Mutating an antibody against holo-[acyl-carrier-protein] synthase

The starting design is an antibody Fv, modelled with its heavy and light chains side by side on a mostly helical face of holo-[acyl-carrier-protein] synthase from Candidatus Cloacimonadota. Every structure and binding effect described here is computed, and none has been measured.

The target sequence: MIYGIGTDIVKVARLQKSMEQNARVAEKLFTEAEIQYCESRAAKYQSYAARFAAKEAVMKALGTGWDERVHWQNIEIIKPEDSAPYVVLHNDTKAFAHEQAIGKIHLSISHEKDYATAFVVIEKTNS

The starting antibody: VH: EVKLVESEGGLVQPGSSMKFSCTASGFTFSEYDMAWVRQVPGKGLEWVANIEDDGSETDYLDSLKSRFIISRDNAKNILYLQMSSLKSEDTATYYCARDLDLMGFDYWGQGTTLTVSS VL: DIVMTQSQKFMSTSVGDRVSVTCKASQNVREYLAWYQQKPGQSPKALIYSADLRFSGVPDRFTGSGSGTDFTLTINNVQSEDLAYFCQQYFTDTRTFGGGTKLEIK

Computed backbone of the complex, before any changes:
């Protein structure tokens, strides 16, 4: 059973400008691990934009049931070297997801030079 | 130093047209989205329109999109607002503003006043 | 459209006081909330973005807080000028502003 769906599209240049204007933007939006990963990439702002789009899509898929416990820092996008990226929820966002009987979170990311997009489907647990 | 300077305002009759310009300096204009925001005397602020850095996309307050056109000339560093079929309710001070998507409007012009009166 | 409500149109205060200006959104705007200051006869000046981050050059006596629907701008050590404060959501493309709160200095 589907709990929710979400999608988002991000213009890479817009995120880049915001991040260049104030270093605290990156610290607010991304985990240290995400920053370290993105900074290692040649097209780092494409990687940042993809993660921002993914976090936005997760938040949209959580719908009207979320509250102040849903934060940028608690929605982490992990990209293993040999597999597709996936979502990890942390801290009070993870606790919120458990309370809402949220199951598996499916993530698909696509990006080009100018845009990144993400699509999220959240399953409901059957327990 | 970021500066945004709107063209001179005016008094016009209902049904008239008017065009404001906003001259930008102190930053690479062609790399930034821009907006127009208006303030009705004694009331709050109202977003009018946005335009993307390259001019490829525009957005408008729904009630205004049939009468107002935002445009830009990146070679001259000028933002425009073309207003037609003006009504008394369009009487306001108009500001140009630099739009930083994740940071709101970080720099505002001095404002220019449009008065639509018979 | 998302309606932004500043329920207090006027607030009386004194120089040196601490005041809180509130703003309520009709829908969840997450942290996409800005605060602007406007002096009489002048254009707005950016203070806070992302609910709690100060623009460059803004004194630390201005602090923003809140997320979702309820937001607060706290002003420590109020100055001797009549100033207005506006909130604005930028979660949606239709950016909407609160009606404003004017500080009246006694």
């Amino acid at each position: 059973m589907i709990y929710g769906i979400g999608t988002d599209i991000v213009k890479v240049a817009r995120l880049q400008k915001s991040m260049e204007q104030n270093a605290r933007v990156a610290e607010k939006l991304f985990t240290e691990a995400e920053i370290q990963y993105c900074e290692s990439r040649a097209a780092k702002y494409q990687s940042y934009a993809a993660r921002f789009a993914a976090k936005e899509a997760v938040m949209k898929a959580l719908g009207t049931g979320w509250d102040e416990r849903v934060h940028w820092q608690n929605i982490e996008i992990i990209k293993p070297e040999d597999s597709a990226p996936y979502v990890v929820l942390h801290n009070d966002t993870k606790a919120f997801a458990h309370e809402q009987a949220i199951g598996k979170i499916h993530l698909s990311i696509s990006h080009e030079k100018d845009y990144a997009t993400a699509f999220v489907v959240i399953e409901k647990t059957n327990s | 130093e970021v500066k945004l300077v709107e063209s001179e305002g005016g008094l016009v009759q209902p049904g008239s047209s008017m065009k404001f310009s906003c001259t930008a300096s102190g930053f690479t204009f062609s790399e930034y989205d821009m907006a127009w925001v208006r303030q009705v005397p004694g009331k709050g602020l109202e977003w009018v329109a946005n335009i993307e850095d390259d001019g490829s996309e525009t957005d408008y307050l729904d009630s205004l999109k049939s009468r107002f056109i935002i445009s830009r000339d990146n070679a001259k560093n000028i933002l425009y607002l073309q207003m037609s079929s003006l009504k008394s309710e369009d009487t306001a001070t108009y500001y140009c503003a630099r739009d930083l998507d994740l940071m709101g409007f970080d720099y505002w012009g001095q404002g220019t006043t449009l008065t639509v009166s018979s | 459209d998302i309606v932004m409500t500043q329920s207090q149109k006027f607030m009386s205060t004194s120089v040196g006081d601490r005041v809180s200006v509130t703003c309520k959104a009709s829908q969840n705007v997450r942290e996409y909330l800005a605060w602007y200051q406007q002096k009489p006869g002048q254009s707005p000046k950016a203070l806070i973005y992302s609910a709690d981050l100060r623009f460059s050059g803004v004194p630390d006596r201005f602090t923003g807080s809140g997320s979702g629907t309820d937001f607060t701008l706290t002003i420590n050590n109020v100055q001797s000028e009549d100033l207005a404060y506006f909130c604005q959501q930028y979660f949606t493309d239709t950016r909407t502003f609160g009606g404003g709160t004017k500080l009246e200095i006694k």

Antibody residues carry the prefix H: or L: and are numbered sequentially along each chain, while target residues have no prefix. The heavy chain sets acidic side chains against K11 and R14, and its CDR-H3 loop lies along the helix bearing L15, S18 and Q21. The light chain meets K28, E56, M59 and W72. Each mutant is built on and compared with the template, meaning the best design so far.

Q: What does L:L53D, in CDR-L2, do to the starting design?

A: It ranks far worse. The leucine packs against K28, and the mutant cannot be placed on the target with confidence. Aspartate might seem a natural partner for lysine, but L:E31 and L:D52 already form salt bridges with K28. Another acid probably crowds them while giving up nonpolar contact with the lysine's long stem.

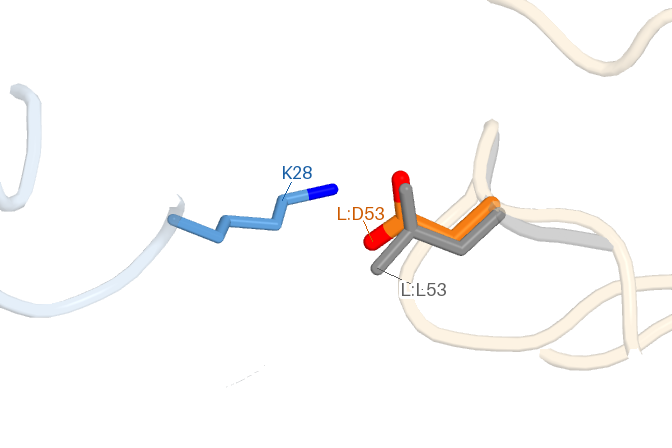
L:L53D is laid onto the starting pose beside K28, with the old side chain gray, the new one orange and target residues blue. Each close-up shows one of several predicted models, with close polar atoms joined by dashes; only those that persist from model to model count as bonds in the text.

Q: How does L:R30Y fare in CDR-L1?

A: The mutation is predicted to be strongly deleterious. The arginine forms a salt bridge with E56 and lies against M59 and W66. Tyrosine could in principle pack there, but it has no positive charge to offer E56. That may explain the result, although no reliable pose emerges to check it against.

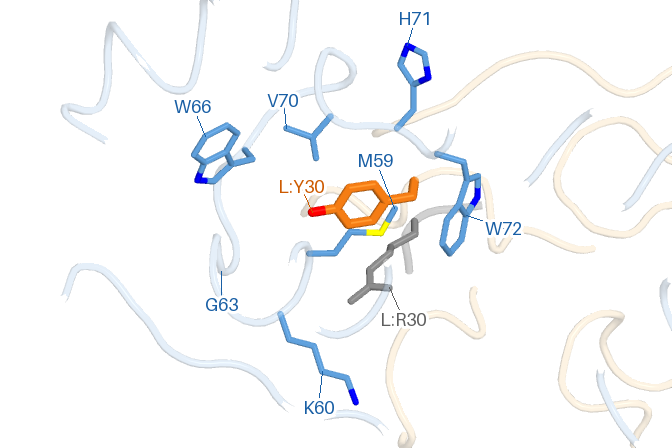
L:R30Y is shown with target residues including M59, W66 and W72.

Q: What happens with H:L102V, in CDR-H3?

A: This mutant underperforms badly in silico. The leucine rests on L15, S18 and F52, a largely hydrophobic patch, and with valine the binding mode becomes uncertain. Valine is also nonpolar, but it is shorter and branches next to the backbone, so it may not reach the same surface.

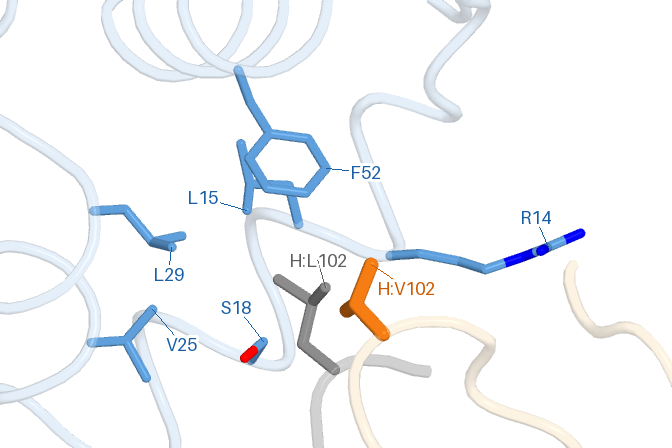
H:L102V is shown with target residues including L15, S18 and F52.

Q: What is the effect of L:Y32R in CDR-L1?

A: It is predicted to be neutral, and the template stays. Tyrosine hydrogen-bonds to E56 and packs against W72. Arginine forms a salt bridge with E56 but loses the W72 contact, so the stronger charge attraction and the missing packing plausibly cancel.

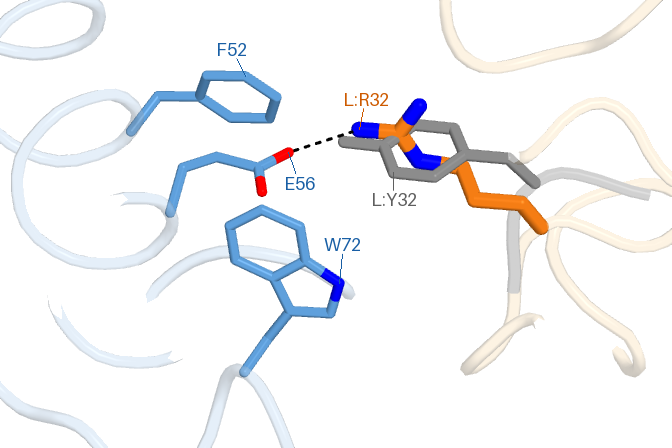
L:Y32R is shown near F52, E56 and W72.

Q: And L:Y32M, at the same position?

A: Methionine ranks worse, and its complex is too uncertain for contacts to be read. It is flexible and could lie against a tryptophan, but it cannot donate a hydrogen bond to E56. Tyrosine and arginine both can, which suggests that the polar contact matters here.

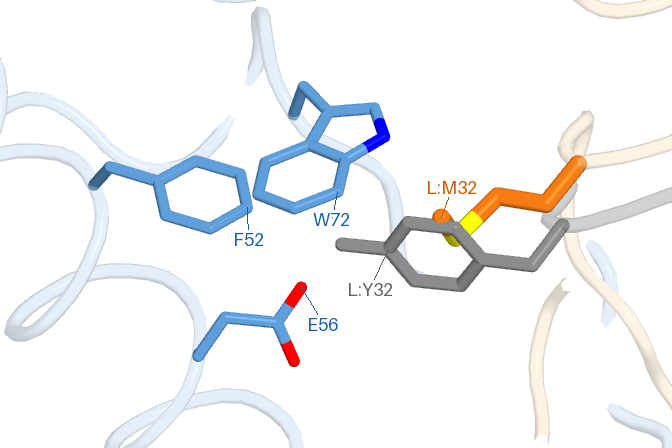
L:Y32M is shown with F52, E56 and W72 around it.

Q: Back in CDR-H3, how does H:L102T compare?

A: It ranks far below the template, with no dependable pose. Threonine has roughly valine's shape and adds a hydroxyl. It probably falls short of the L15 and F52 surface that leucine covers, while bringing a polar group into greasy surroundings.

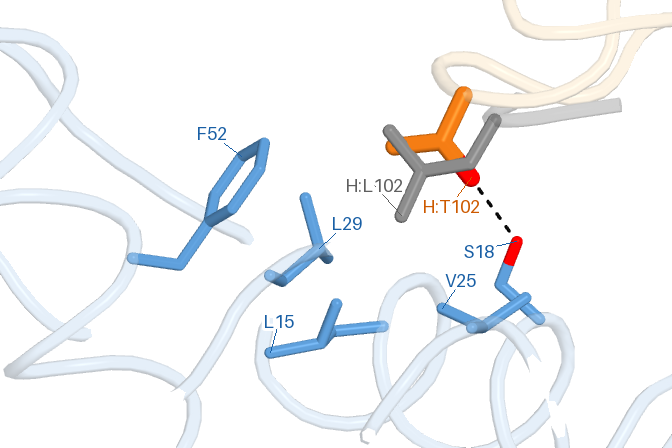
H:L102T is shown among L15, S18, V25, L29 and F52.

Q: What about L:Y32I?

A: The prediction is strongly deleterious, and the mutant has no well-defined placement. Like methionine, isoleucine offers nothing to replace tyrosine's hydrogen bond to E56. Its shorter, stiffer shape may also make W72 harder to reach, which would fit the larger drop.

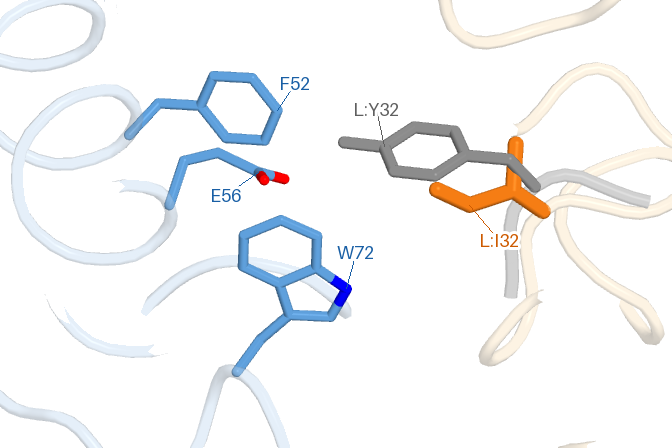
L:Y32I is shown alongside F52, E56 and W72.

Q: Moving to CDR-H1, what comes of H:E31Y?

A: It underperforms in silico. The glutamate's contact with K17 is a backbone hydrogen bond, which a side-chain swap need not break, and the mutant gives no trustworthy pose. The contacts therefore leave this result unexplained, though losing a negative charge near a lysine could contribute.

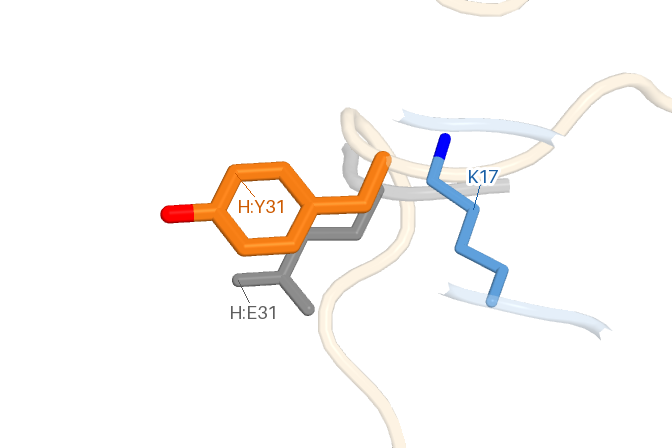
H:E31Y is shown next to K17.

Q: How does H:D33L, in the same loop, turn out?

A: It ranks about level with the template and is not carried forward. The aspartate's salt bridge with R14 gives way to leucine packing on that arginine. Meanwhile H:D53 and H:D101 gain salt bridges with R14, which may compensate. Elsewhere, H:L102 loses contact with S18, L:E31 its hydrogen bond to W72, and L:Y49 its packing on N22.

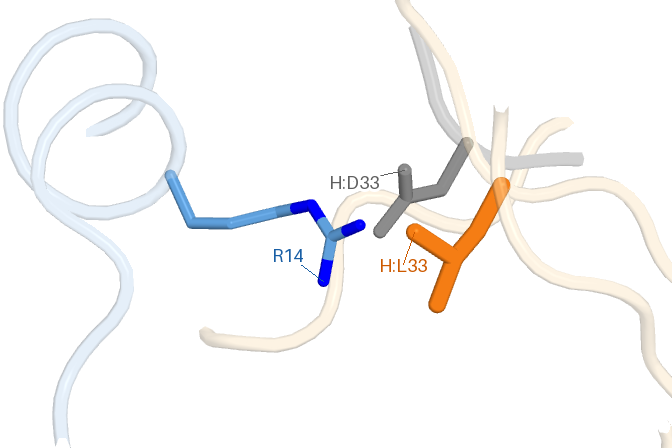
H:D33L is shown beside R14.

Q: What does H:L100K do in CDR-H3?

A: A large drop in rank follows. The leucine only grazes Q21, so its direct contact hardly accounts for the loss, and the lysine mutant's pose is unresolved. Perhaps a positive charge is unwelcome near K17, or the leucine helps hold the loop in shape.

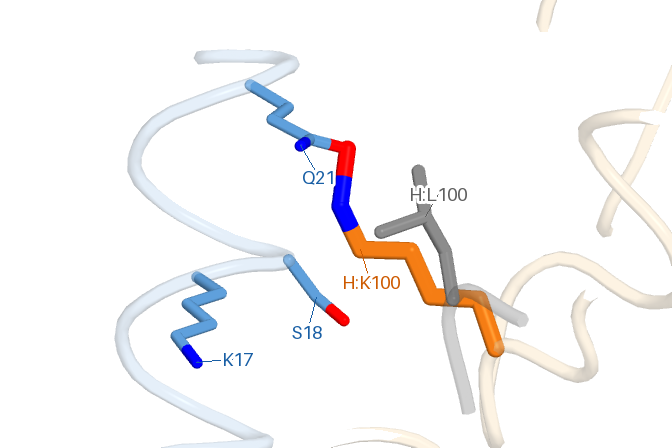
H:L100K is shown with K17, S18 and Q21.

Q: In CDR-H2, what is the outcome of H:E52W?

A: Tryptophan is predicted to be highly deleterious. The glutamate both packs on R14 and forms a salt bridge with it. An indole ring can stack on arginine, but no convincing arrangement appears here. The lost charge, the added bulk or both could be responsible.

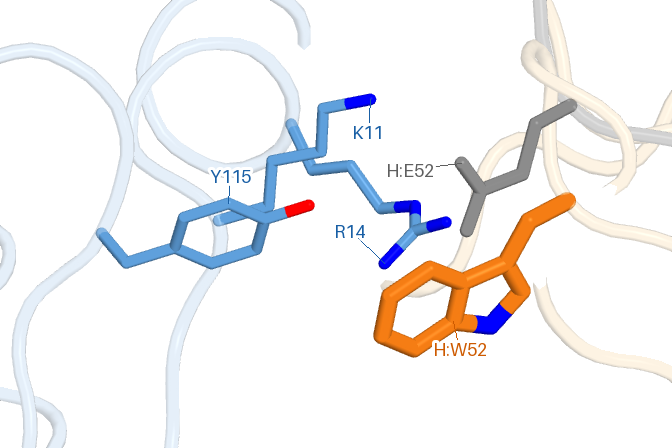
H:E52W is shown with K11, R14 and Y115.

Q: How does H:L102Q fare in CDR-H3?

A: It underperforms by a wide margin and leaves the docking in doubt. Glutamine has the length that valine and threonine lack, but it ends in a polar amide. Together, these mutants suggest that the L15 and F52 patch needs both reach and a hydrophobic tip, as leucine provides.

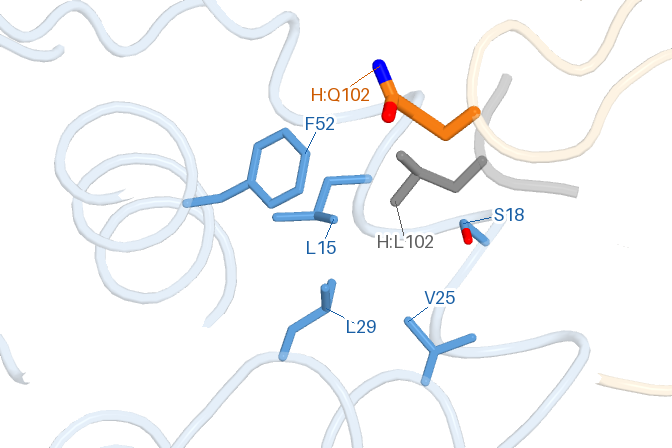
H:L102Q is shown facing L15, S18, V25, L29 and F52.

Q: What happens with H:E52R?

A: The mutant ranks far worse, with no credible model of the complex. Arginine replaces the salt-bridge partner of R14 with a like charge, close to K11 as well, so repulsion is a likely cause. Both replacements tried here remove the acid and add size, pointing to a preference for a modestly sized negative side chain.

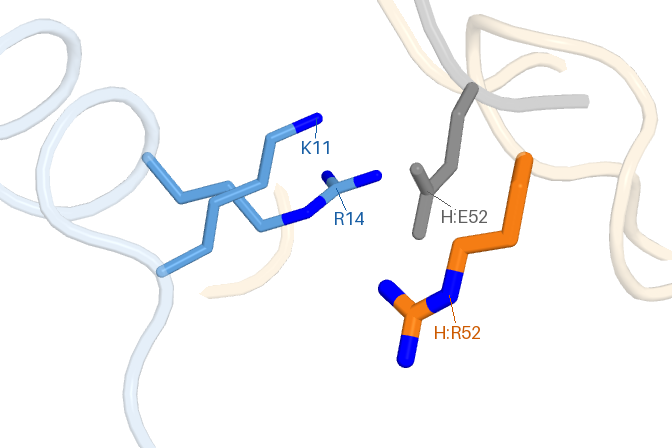
H:E52R is shown near K11 and R14.

Q: What is the effect of H:M103L, in CDR-H3?

A: It outperforms the template in silico and takes its place. Leucine packs on S18 and Q21 just as methionine does, and L:E31 loses its hydrogen bond to W72, so the contacts do not explain the gain. Leucine is less flexible and may fit this helix surface with a smaller cost in side-chain freedom.

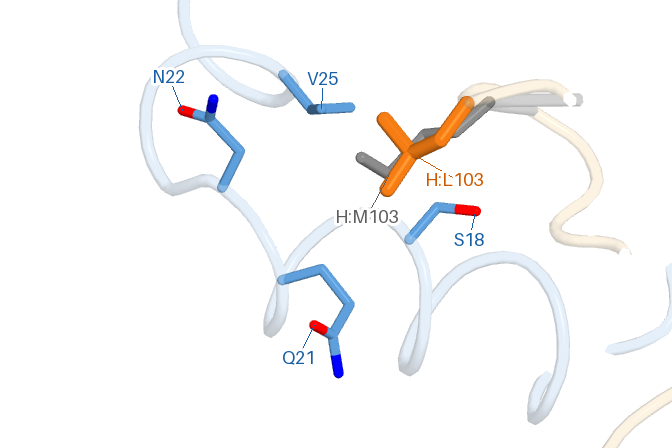
H:M103L is shown with S18, Q21, N22 and V25.

Q: With H:M103L in place, how does H:L100P compare?

A: It is predicted to be severely deleterious. In this template H:L100 packs on Q21, whereas the proline mutant cannot be positioned reliably. Proline shortens the side chain and constrains the backbone, which could distort CDR-H3. Since lysine also does badly, leucine may contribute through both packing and loop shape.

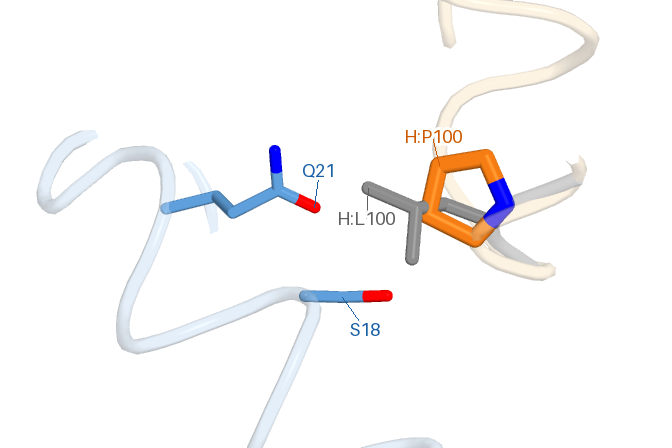
H:L100P is shown beside S18 and Q21.

Q: One residue along, what does H:D101F do?

A: It ranks better and becomes the template, with H:M103L retained. Aspartate packs only on R14. Phenylalanine keeps that contact and extends to V10, L15 and F52, while its backbone hydrogen-bonds to S18. The ring appears to fill a hydrophobic recess that the small acid leaves unused. In addition, L:L53 gains packing on V25, and H:L102 loses its contact with S18.

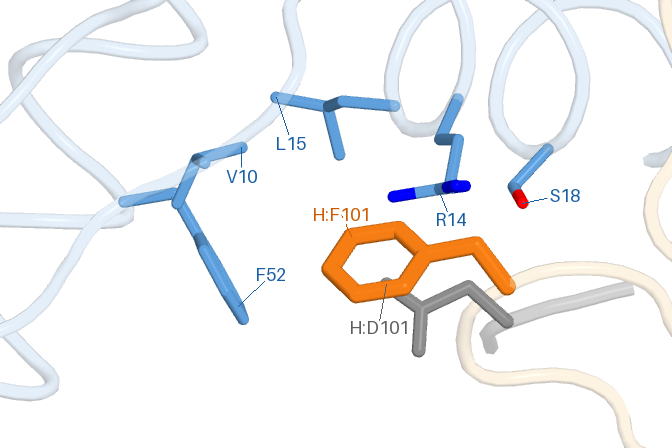
H:D101F is shown among V10, R14, L15, S18 and F52.

Q: What comes of L:F55Y, in CDR-L2?

A: It ranks below the template, which is kept. Phenylalanine just brushes Q21, and tyrosine makes no consistent target contact. H:E52 gains a salt bridge with K11, and H:L100 and H:L102 gain backbone hydrogen bonds to S18. However, H:F101 loses its own bond to S18, H:E31 its salt bridge with K17, and L:Y32 its packing on W72. The added hydroxyl may act indirectly by shifting how the antibody sits.

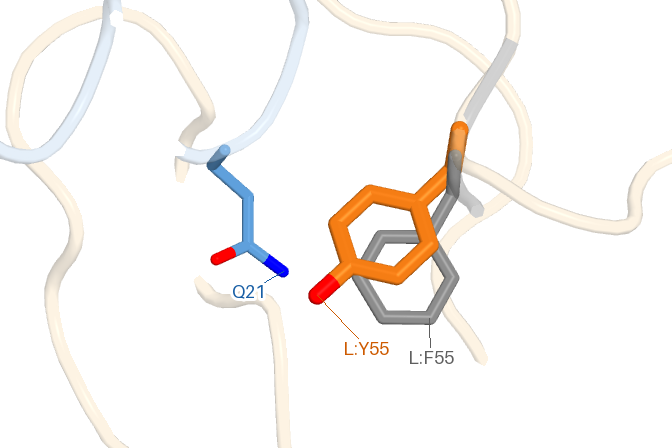
L:F55Y is shown near Q21.

The best design overall carries H:M103L and H:D101F. It ranks far better than the starting design, and its predicted interface is moderately confident.

Its sequence: VH: EVKLVESEGGLVQPGSSMKFSCTASGFTFSEYDMAWVRQVPGKGLEWVANIEDDGSETDYLDSLKSRFIISRDNAKNILYLQMSSLKSEDTATYYCARDLFLLGFDYWGQGTTLTVSS VL: DIVMTQSQKFMSTSVGDRVSVTCKASQNVREYLAWYQQKPGQSPKALIYSADLRFSGVPDRFTGSGSGTDFTLTINNVQSEDLAYFCQQYFTDTRTFGGGTKLEIK

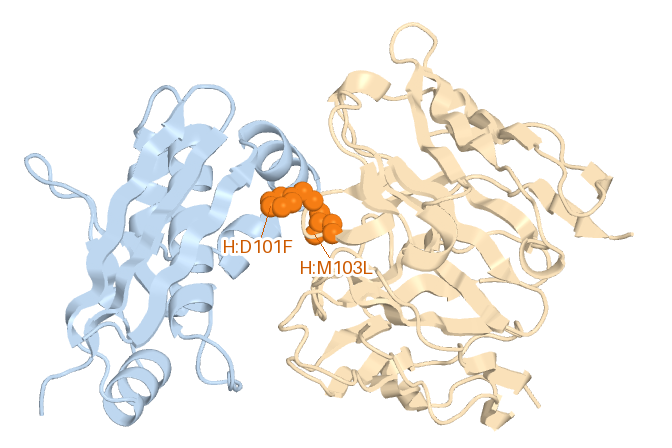
The whole final complex is shown with the target pale blue, the antibody pale orange and the side chains that differ from the start as orange spheres.

So what does this target want? At the centre, the predictions favor hydrophobic side chains of the right shape on CDR-H3. H:F101 covers V10, R14, L15 and F52, H:L102 rests on F52, H:L103 lies over S18, Q21 and V25, and H:L100 meets K17 and Q21. Shorter or polar replacements for H:L102 are best avoided, as are lysine and proline at H:L100.

Around that centre, the predictions favor complementary charge. Acids at H:E31, H:E52 and H:D53 pair with K17, R14 and K11. Tyrosine at H:E31 and tryptophan or arginine at H:E52 rank worse, while H:D33 tolerates leucine, perhaps because neighboring acids take over. On the light chain, E56 is best served by keeping L:R30 and a long hydrogen-bond donor, tyrosine or arginine, at L:Y32. K28 is predicted to prefer a mixed setting, with charge from L:E31 and L:D52 and nonpolar packing from L:L53, over a further acid. Even at the edge of the interface, the predictions favor leaving L:F55 without an added hydroxyl.